# Lecture notes: an antibody interface on the Bsl6731 protein, one mutant at a time

Target, the Bsl6731 protein from Brevundimonas: MSDALPDRLSVDPDSPFHNAELLARGVGIRFKGEEKTNVEEYCVSEGWVRLAVGNRVDRRGKALTVKLQGPVEPFIKGE

Starting binder, an antibody Fv made of a heavy and a light variable domain: VH: QVQLQQPGAELVKPGASVKLSCKASGYTSIYSDMNWVKQRPGQGLEWIGNIFLYNGGINYNERFKSKATLTVDTSSSTAYMQLSSLTSDDSAVYYCAREELFPDIIYYWGQGTLVTVSA VL: EIVMTQAAPSVPVTPGESVSISCRSSKSVKRSSLYSDLYWFLQRPGQSPQLLIYRASDRASGVPDRFSGSGSGTAFTLRISRVEAEDVGVYYCLQSLVGTSTFGAGTKLELK

Modelled complex:
Amino acid sequence: MSDALPDRLSVDPDSPFHNAELLARGVGIRFKGEEKTNVEEYCVSEGWVRLAVGNRVDRRGKALTVKLQGPVEPFIKGE
Amino acid sequence: QVQLQQPGAELVKPGASVKLSCKASGYTSIYSDMNWVKQRPGQGLEWIGNIFLYNGGINYNERFKSKATLTVDTSSSTAYMQLSSLTSDDSAVYYCAREELFPDIIYYWGQGTLVTVSA
Amino acid sequence: EIVMTQAAPSVPVTPGESVSISCRSSKSVKRSSLYSDLYWFLQRPGQSPQLLIYRASDRASGVPDRFSGSGSGTAFTLRISRVEAEDVGVYYCLQSLVGTSTFGAGTKLELK
């Protein structure tokens, strides 16, 4: 029986959608049926992910990301 | 799809400087780095530094900050690395390597330039 | 400053065997709870390096699935199943966490 993950989750500690306890359990993301390892934030109901551009940051020092639309399926790794 | 052209060899004298070029051809995106890597004969790889083409940001390995200067000329799609105050320890192959960062990581490598520092 | 350690300088192998190559970092190279900024490269004799693995476990385009990466944080492993003669060369790990990168010293895979 898999645990339910939130509709929206961010790795950014300054985000209102951050959840350190869940992230510590090991969260995986499938986007359009493929596992993506560079996900910085997702939203299932709105159908998007923000993918990191390498290790680069924007002007605010946050991860530089590109937002992509499509089906999102989060899961807990190892379960 | 991306090709990086480097001169095959440079012969230089101690105390001089040399400016190595790396010309990119083929499709590239702004979400990319140009990296420089040193390899002495029979030795491992040493990362020198890079330039992030999106914003021109430059990072150097601390060991190379006073030795190497990285630049790019976007109009000619050419990256440069200048090595100053050459000694025999600078004799090595120098690779340029282009890293595409999005959506997946792709690396393209030049064939390397053999720099020989000899009196 | 992050030091990358590959404890084995060489590993002898017979074709058809499986081998593992280890890499450790002096500090965590975990960018987020989702991945680590860890690369594996192969340099075959007389050639430029070639990317095998990025983000610790993502296989680069065109790399056979007998190459796999694992690990997180500070300890990483490259596994090569059913080694072939063309796999001979030196394997390097690279960390790229915070804008600067560091190679390990390399592990040479040699035919026995």
């Amino acid at each position: 029986m898999s645990d339910a993950l939130p509709d929206r989750l961010s790795v950014d500690p300054d985000s209102p959608f951050h959840n350190a306890e869940l992230l510590a359990r090991g969260v995986g993301i499938r986007f359009k049926g493929e596992e993506k390892t560079n996900v910085e934030e997702y939203c299932v109901s709105e159908g998007w992910v923000r993918l990191a551009v390498g290790n680069r940051v924007d002007r605010r020092g946050k991860a530089l990301t590109v937002k992509l639309q499509g089906p999102v399926e989060p899961f807990i790794k190892g379960e | 799809q991306v090709q990086l052209q480097q001169p095959g060899a440079e012969l230089v004298k101690p105390g001089a400087s040399v400016k190595l070029s790396c010309k990119a051809s083929g499709y590239t995106s702004i979400y990319s780095d140009m990296n420089w890597v040193k390899q002495r004969p029979g030795q491992g790889l040493e990362w020198i530094g890079n330039i992030f083409l999106y914003n021109g940001g430059i990072n150097y390995n601390e060991r190379f900050k006073s030795k190497a200067t990285l630049t790019v000329d976007t109009s000619s799609s050419t990256a440069y690395m200048q090595l100053s105050s050459l000694t025999s320890d600078d004799s090595a192959v120098y690779y340029c390597a282009r890293e595409e960062l999005f959506p997946d990581i792709i690396y393209y490598w030049g064939q390397g330039t053999l720099v020989t520092v000899s009196a | 400053e992050i030091v990358m350690t590959q404890a084995a300088p060489s590993v002898p192998v017979t074709p058809g065997e499986s081998v593992s190559i280890s890499c450790r970092s002096s500090k965590s190279v975990k960018r987020s709870s989702l991945y680590s900024d860890l690369y594996w490269f192969l340099q075959r004799p007389g050639q430029s390096p070639q990317l095998l693995i990025y983000r610790a476990s993502d296989r680069a385009s065109g790399v056979p699935d007998r190459f796999s990466g694992s690990g997180s944080g500070t300890a990483f492993t490259l596994r090569i199943s059913r080694v072939e003669a063309e796999d001979v060369g030196v394997y390097y790990c690279l960390q790229s966490l915070v804008g600067t990168s560091t190679f390990g010293a390399g592990t040479k895979l040699e035919l026995k």

Everything reported here, structures and binding effects alike, was computed, and nothing was measured. Residues are numbered sequentially along each chain.

The site on the target had three parts. Strand residues L51, V66 and L68, with loop residue V53, made a greasy patch. The loop G54, N55, R56 and V57 offered exposed backbone and one positive charge, on R56. Beyond these lay T37, N38 and the acidic E40, and a second hydrophobic area around V11, L23 and V27.

In the starting model the heavy chain covered the greasy patch with Y31 (CDR-H1) and with L101 and F102 (CDR-H3), while heavy D33 formed a salt bridge with the target's R56. The light chain reached V11, L23 and V27 through S32, S33 and L34 (CDR-L1), and T37 through Y35, R55 and D58. Light R31 bridged to E40.

Each mutant below was built on the incumbent, the best design so far, and compared with it.

## Heavy D33S / light G99Q

This mutant paired a CDR-H1 substitution, heavy D33S, with a CDR-L3 substitution, light G99Q. It was expected to be a stronger binder than the starting design and became the incumbent. Heavy D33 had held a salt bridge with the target's R56, and S33 made no lasting contact. Light G99 had only grazed the target's N55, whereas Q99 lay against N55 and R56 and hydrogen-bonded to R56. The light chain's bridge from R31 to E40 also disappeared. Perhaps the new polar side chain at light 99 more than repaid the lost charge pairs, but the two substitutions were not separated.

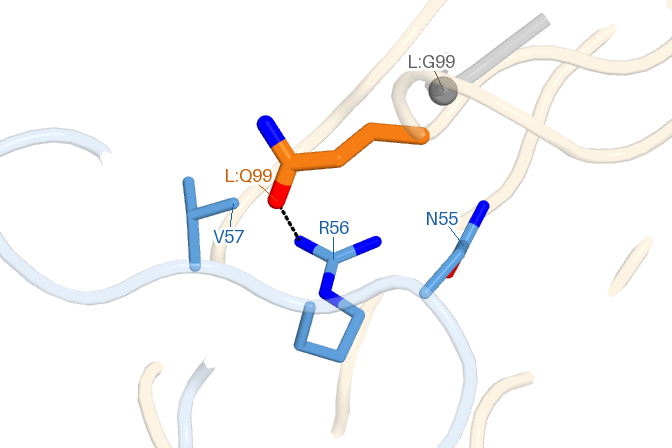
Close-up of light G99Q with target residues N55, R56 and V57; the old side chain is gray, the new one orange and the target blue. Throughout, dashed lines are the polar contacts of just the one model drawn; the description keeps to bonds found in a majority of the models.

## Heavy L101E / heavy F102D

Here two neighboring CDR-H3 residues both became acidic: heavy L101E and heavy F102D. The mutant was predicted to be a far weaker binder, so the incumbent stayed. L101 had rested against the target's V53, G54 and R56 and paired backbone to backbone with G54; F102 had covered L51, V53, V66 and L68. Neither replacement could be placed reliably in the model. A likely reason is that negative charge is poorly suited to a hydrophobic patch. The trial cannot say which substitution cost more.

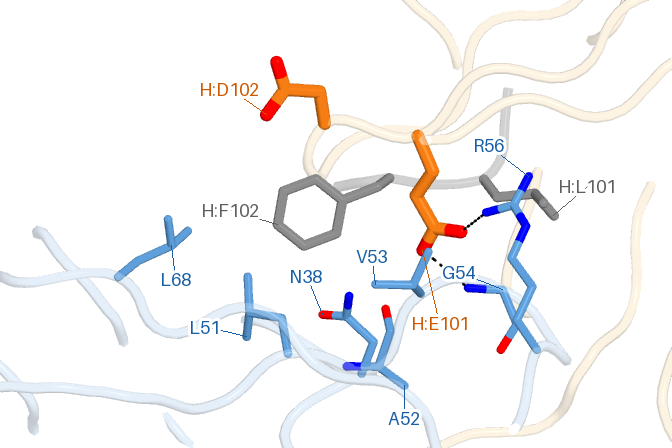
Close-up of heavy L101E and heavy F102D with target residues N38, L51, A52, V53, G54, R56 and L68.

## Heavy G57D / light R31K

Heavy G57D put an acid in CDR-H2, and light R31K exchanged one positive side chain for another in CDR-L1. The result was expected to be a stronger binder and replaced the incumbent. Heavy G57 had hardly met the target's R56, while D57 formed a salt bridge with it. Light R31 had hydrogen-bonded to the backbone of N55 and R56; K31 kept only slight contact with G54 and N55. The new opposite-charge pair may have helped, though the lysine changed at the same time.

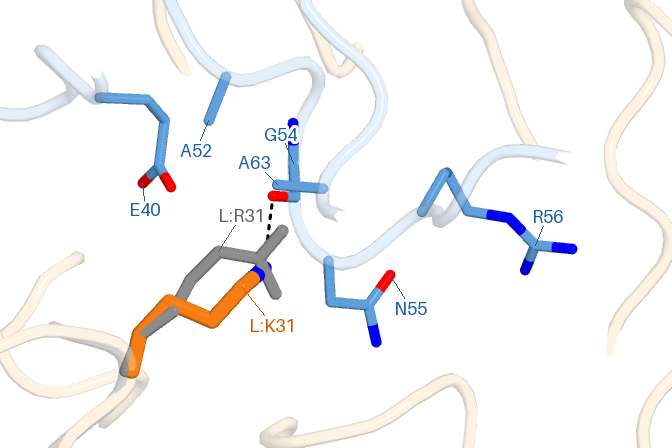
Close-up of light R31K with target residues E40, A52, G54, N55, R56 and A63.

## Heavy F102W / light L34G

This mutant enlarged the CDR-H3 aromatic with heavy F102W and removed a CDR-L1 side chain with light L34G. It was modelled as a weaker binder, and the incumbent was kept. W102 still covered the target's L51, V53, V66 and L68, just as F102 had. L34 had sat against V11, V27 and V39, and G34 had no side chain with which to do so. The lost hydrophobic contact is a plausible cause, yet a poorer fit of the larger tryptophan cannot be excluded.

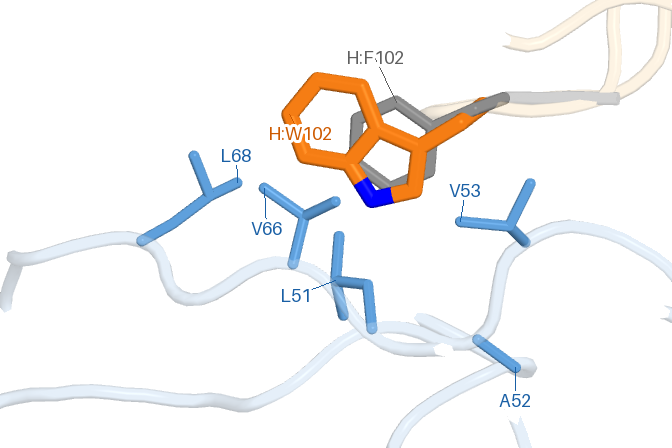
Close-up of heavy F102W with target residues L51, A52, V53, V66 and L68.

## Light K31R / light Q99G

Both substitutions, K31R in CDR-L1 and Q99G in CDR-L3, returned the light chain to its starting residues. The mutant was expected to be a weaker binder and was not carried forward. R31 regained its hydrogen bonds to the backbone of the target's N55 and R56. G99, however, lost the glutamine's hydrogen bond to R56 and most of its contact surface. That loss may have outweighed the arginine's gains, although contacts from heavy F52 to L64 and from light S96 to N55 vanished too.

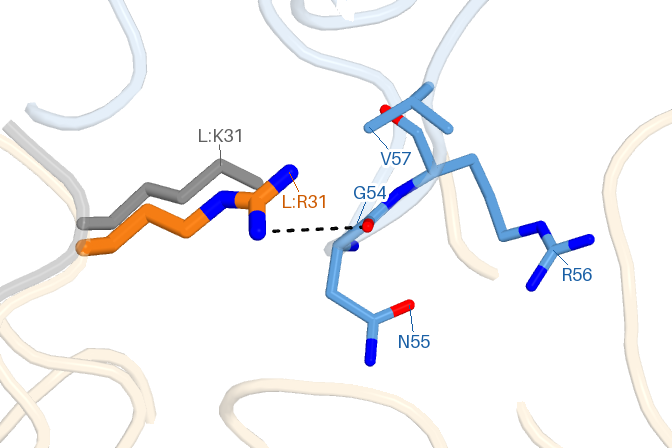
Close-up of light K31R with target residues G54, N55, R56 and V57.

## Heavy D57S / light S32V

Heavy D57S removed the CDR-H2 acid, and light S32V made a small CDR-L1 residue bulkier and more hydrophobic. This mutant, too, was predicted to bind more weakly, leaving the incumbent in place. D57 had bridged to the target's R56; S57, being uncharged, could not. Light S32 had rested on V11, and V32 kept only a trace of that contact. Losing the charge pair is one possible reason, but the valine may have contributed as well.

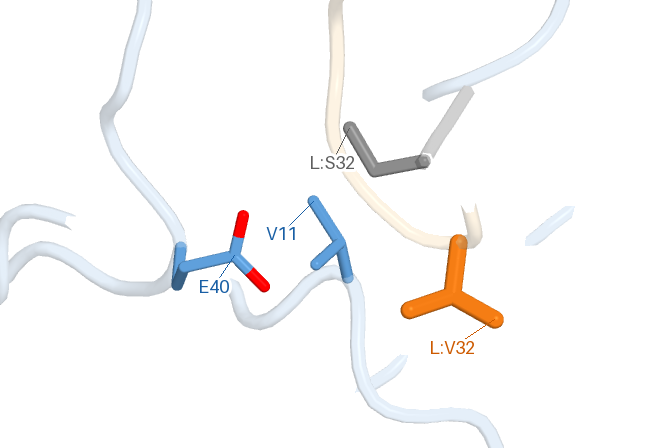
Close-up of light S32V with target residues V11 and E40.

## Light S32A / light L97I

Light S32A trimmed a hydroxyl in CDR-L1, and light L97I swapped one aliphatic side chain for another in CDR-L3. The mutant was expected to bind about as well as the incumbent, which was retained. A32 still lay against the target's V11, so the serine's hydroxyl seemed unnecessary there. L97 had only grazed N55, and I97 did no more. The salt bridge between heavy D57 and R56 was missing from this model without any predicted penalty, a reason not to lean too heavily on that one contact.

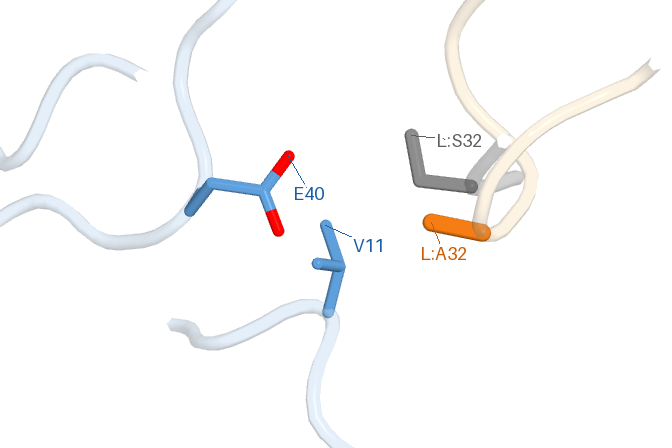
Close-up of light S32A with target residues V11 and E40.

## Heavy F102L / light Q99D

Heavy F102L replaced the CDR-H3 ring with a branched aliphatic chain, while light Q99D shortened and charged the CDR-L3 side chain. Weaker binding was predicted, and the incumbent stayed. L102 kept the target's L51, V53 and V66 but lost L68. D99 merely skimmed N55 and R56, without the glutamine's hydrogen bond. Heavy L101 also lost its backbone pairing with G54, while heavy Y54 gained contacts with R56 and L64. Less hydrophobic coverage from the smaller side chain may be part of the answer; the trial does not divide the blame.

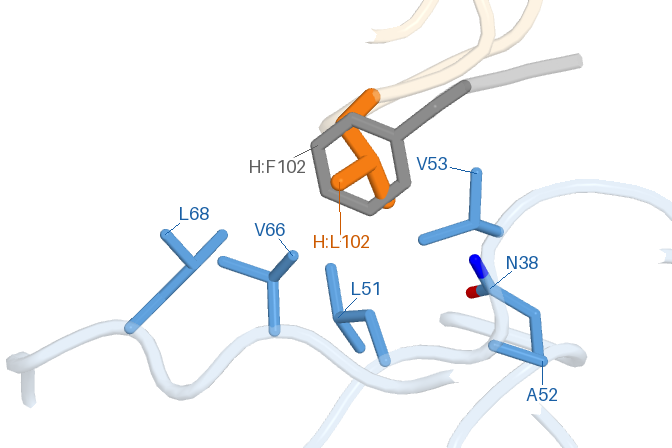
Close-up of heavy F102L with target residues N38, L51, A52, V53, V66 and L68.

## Heavy I30K / light Y35R

Two positive charges were added, heavy I30K in CDR-H1 and light Y35R in CDR-L1. The mutant was expected to be a stronger binder and became the incumbent. Heavy residue 30 had no lasting contact with the target before or after. Light Y35 had rested on T37 and N38; R35 gave those up for a salt bridge with E40. Pairing opposite charges probably suited this edge of the site. The heavy D57 bridge to R56 was absent again, and any effect of K30 is not visible in the contacts.

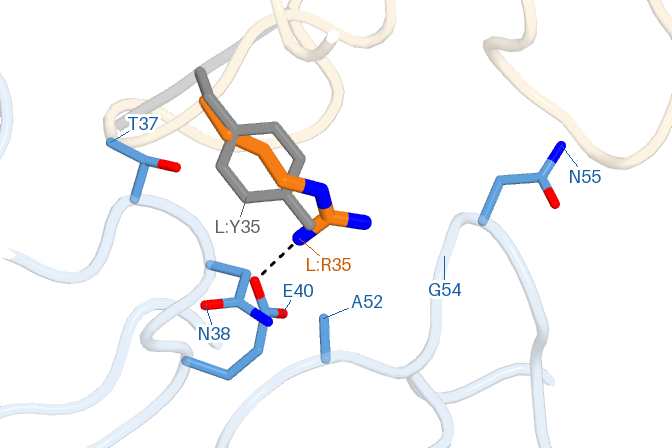
Close-up of light Y35R with target residues T37, N38, E40, A52, G54 and N55.

## Light K31L / light D58P

Light K31L took a charge out of CDR-L1, and light D58P took one out of CDR-L2. The mutant was predicted to be a far weaker binder, and the incumbent was kept. K31 had hydrogen-bonded to the backbone of the target's N55; L31 made no lasting contact. D58 had both touched and hydrogen-bonded to T37, and P58 kept only the touch. The loss of two polar side chains that met polar partners fits the drop. It came even though heavy D57 bridged to R56 once more.

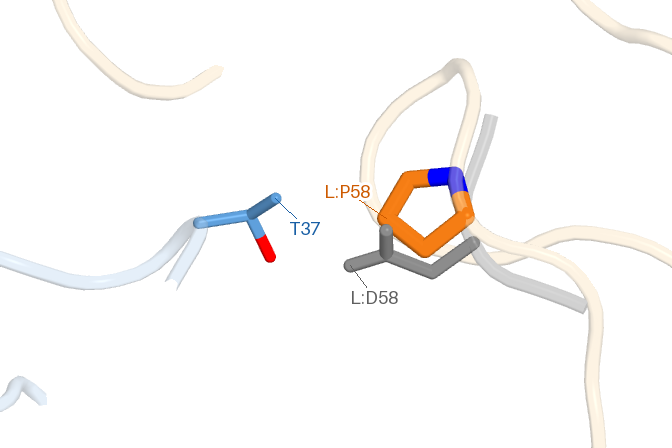
Close-up of light D58P with target residue T37.

## Heavy S33Q / light K31R

Heavy S33Q lengthened a polar CDR-H1 side chain, and light K31R brought arginine back to CDR-L1. This mutant was expected to be a stronger binder and took over as the incumbent. S33 had only brushed the target's R56, but Q33 hydrogen-bonded to both N55 and R56. Light R31 now lay against A63 instead of bonding to N55's backbone. Elsewhere, heavy N59 gained a hydrogen bond to R56, and light Q99 gained bonds to the backbone of N55 and V57. The longer amide's reach is a reasonable explanation, though not an isolated one.

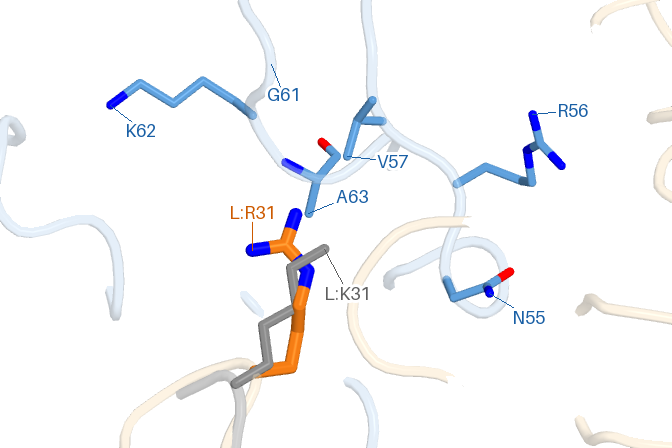
Close-up of light K31R with target residues N55, R56, V57, G61, K62 and A63.

## Light R55H / light S96Q

Light R55H changed a CDR-L2 side chain, and light S96Q enlarged one in CDR-L3. The mutant was modelled as a weaker binder, so the incumbent held. H55 kept a hydrogen bond to the target's T37 but lost the broader contact that R55 had made with T37 and N38. At light 96 the hydrogen bond to N55 came from the binder's own backbone, and it survived the substitution. The shorter reach of histidine may therefore matter more, but Q96 cannot be cleared.

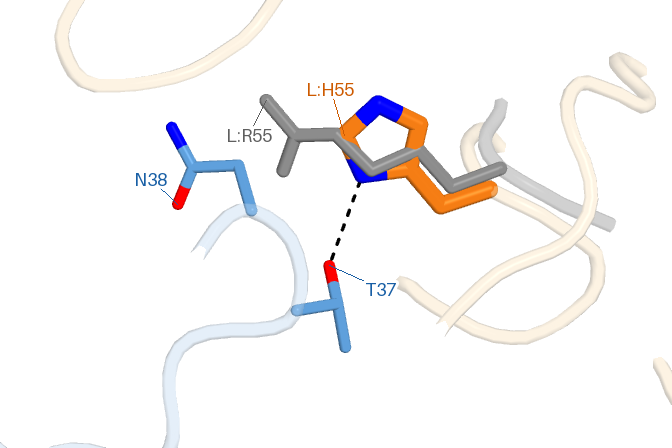
Close-up of light R55H with target residues T37 and N38.

## Light R35N / light Q99Y

Light R35N removed the CDR-L1 charge, and light Q99Y put an aromatic ring in CDR-L3. Predicted binding was weaker, and the incumbent remained. R35 had bridged to the target's E40; N35, neutral and shorter, only grazed T37. Q99 had hydrogen-bonded to R56 and to the backbone of N55 and V57, whereas Y99 kept just a contact with V57. Both sites lost polar interactions, which probably explains the result without ranking the two.

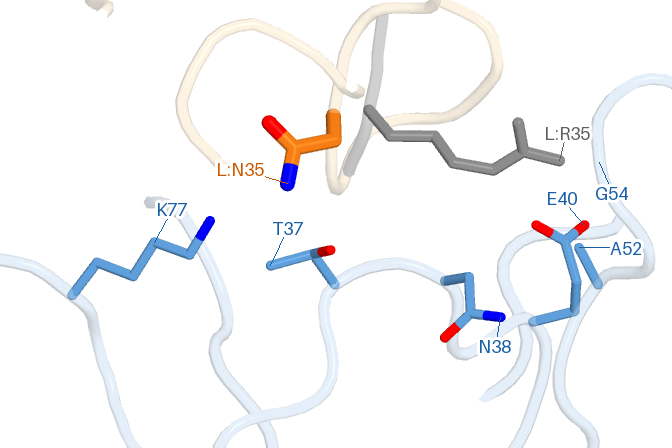
Close-up of light R35N with target residues T37, N38, E40, A52, G54 and K77.

## Heavy F102I / heavy P103L

This mutant altered adjacent CDR-H3 positions, with heavy F102I and heavy P103L. It was expected to be a far weaker binder and was set aside. I102 still met the target's V53 and V66 but no longer L51. The backbone hydrogen bond to N38, formerly made by P103, now came from I102, and L103 made only slight contacts. Losing the aromatic ring may have hurt, but the listed contacts do not fully account for so large a drop.

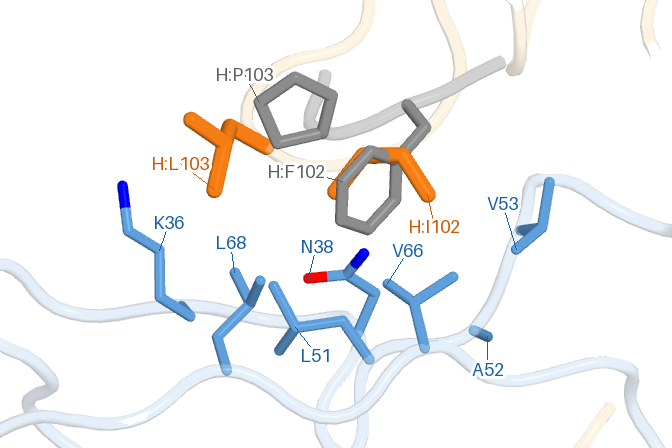
Close-up of heavy F102I and heavy P103L with target residues K36, N38, L51, A52, V53, V66 and L68.

## Heavy F102K / light L97I

Heavy F102K placed a positive charge in CDR-H3, and light L97I returned in CDR-L3. The mutant was predicted to be a far weaker binder, and the incumbent stayed. F102 had covered the target's L51, V53 and V66; neither K102 nor I97 could be placed reliably. Because L97I had earlier appeared in a mutant with no predicted change, K102 is the likelier cause. A charged side chain is a poor match for that greasy patch.

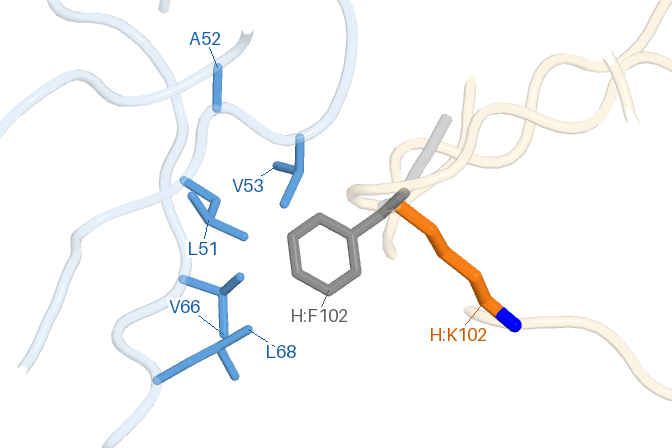
Close-up of heavy F102K with target residues L51, A52, V53, V66 and L68.

## Heavy Y31F / light L97T

Heavy Y31F removed a hydroxyl from CDR-H1, and light L97T made a CDR-L3 residue smaller and polar. The mutant was expected to match the incumbent, which was kept. F31 still rested on the target's V53 and V66 and also met L64, so the ring appeared to matter more than the hydroxyl. Light residue 97 again contributed little. Several polar contacts around N55 and R56 changed partners, among them the loss of Q33's bond to N55, with no predicted cost overall.

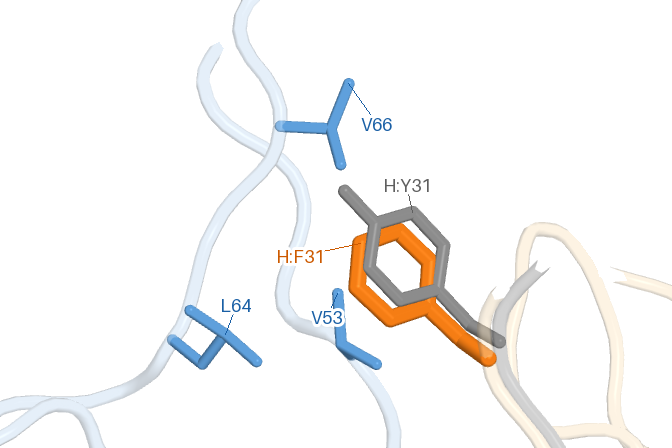
Close-up of heavy Y31F with target residues V53, L64 and V66.

## Light R35Y / light Q99D

Light R35Y restored the starting tyrosine in CDR-L1, and light Q99D again tried an acid in CDR-L3. This was predicted to be a weaker binder than the incumbent, which stayed. Y35 recovered contact with the target's T37 and N38 but gave up the bridge to E40. D99 held no lasting contact, losing all of the glutamine's hydrogen bonds. The missing charge pair and the missing amide are both plausible causes.

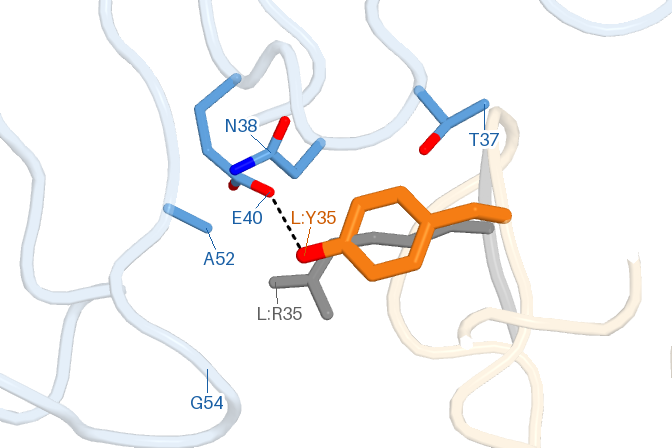
Close-up of light R35Y with target residues T37, N38, E40, A52 and G54.

## Heavy N50L / heavy F52W

Both substitutions fell in CDR-H2: heavy N50L and heavy F52W. The mutant was expected to be a weaker binder and was not adopted. Residue 50 only brushed the target's R56 either way. F52 had touched R56 and L64, and W52 kept R56 but lost L64. The larger ring may have fitted less well, though Q33's bond to N55 and Q99's backbone pairing with N55 also disappeared.

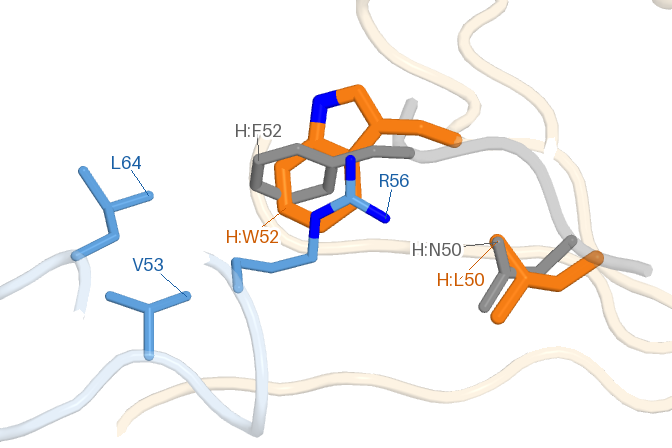
Close-up of heavy F52W and heavy N50L with target residues V53, R56 and L64.

## The final design

The best design overall was the mutant that introduced heavy S33Q and light K31R. Relative to the start it carried heavy I30K, D33Q and G57D, and light Y35R and G99Q; light 31 had returned to arginine. It was predicted to be a far stronger binder than the starting antibody.

Final binder, heavy and light variable domains: VH: QVQLQQPGAELVKPGASVKLSCKASGYTSKYSQMNWVKQRPGQGLEWIGNIFLYNGDINYNERFKSKATLTVDTSSSTAYMQLSSLTSDDSAVYYCAREELFPDIIYYWGQGTLVTVSA VL: EIVMTQAAPSVPVTPGESVSISCRSSKSVKRSSLRSDLYWFLQRPGQSPQLLIYRASDRASGVPDRFSGSGSGTAFTLRISRVEAEDVGVYYCLQSLVQTSTFGAGTKLELK

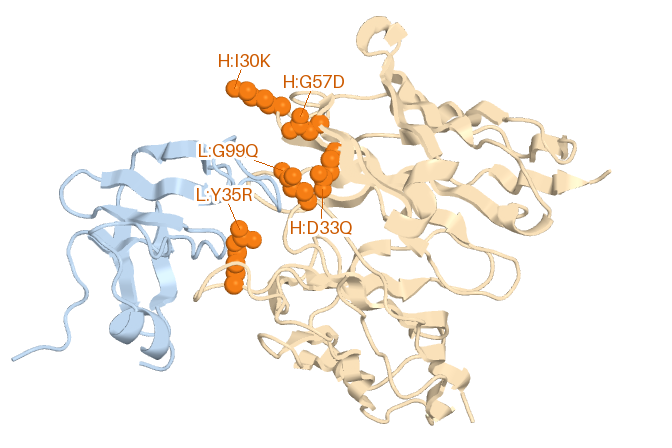
The whole final complex, with the target in pale blue, the binder in pale orange and the side chains that differ from the start as orange spheres.

## What this target wants from a binder

The predictions favor an aromatic anchor on the greasy patch of L51, V53 and V66. Phenylalanine at heavy 102 outlasted every alternative tried, and the charged ones fell among the largest losses. Each was tested alongside another substitution, but the direction never varied. Heavy 31 also wants a ring there, with or without a hydroxyl.

Around N55 and R56, the predictions favor polar side chains with reach: glutamine at light 99 and, with less evidence, at heavy 33. Glycine, aspartate and tyrosine at light 99 all appeared in weaker mutants, always with a partner change. An acid at heavy 57 can pair with R56, but that bridge came and went, so its value is uncertain.

Opposite E40, arginine at light 35 looks better than tyrosine or asparagine. Next to it, arginine at light 55 and aspartate at light 58 seem worth keeping for T37. Light 31 is less settled: arginine and lysine each appeared in improved designs, while leucine came with a large loss. Near V11, a small residue at light 32 and leucine at light 34 are the safer choices.

Above all, the predictions warn against charge on the hydrophobic patch and against giving up polar contacts at the N55 and R56 loop without replacing them.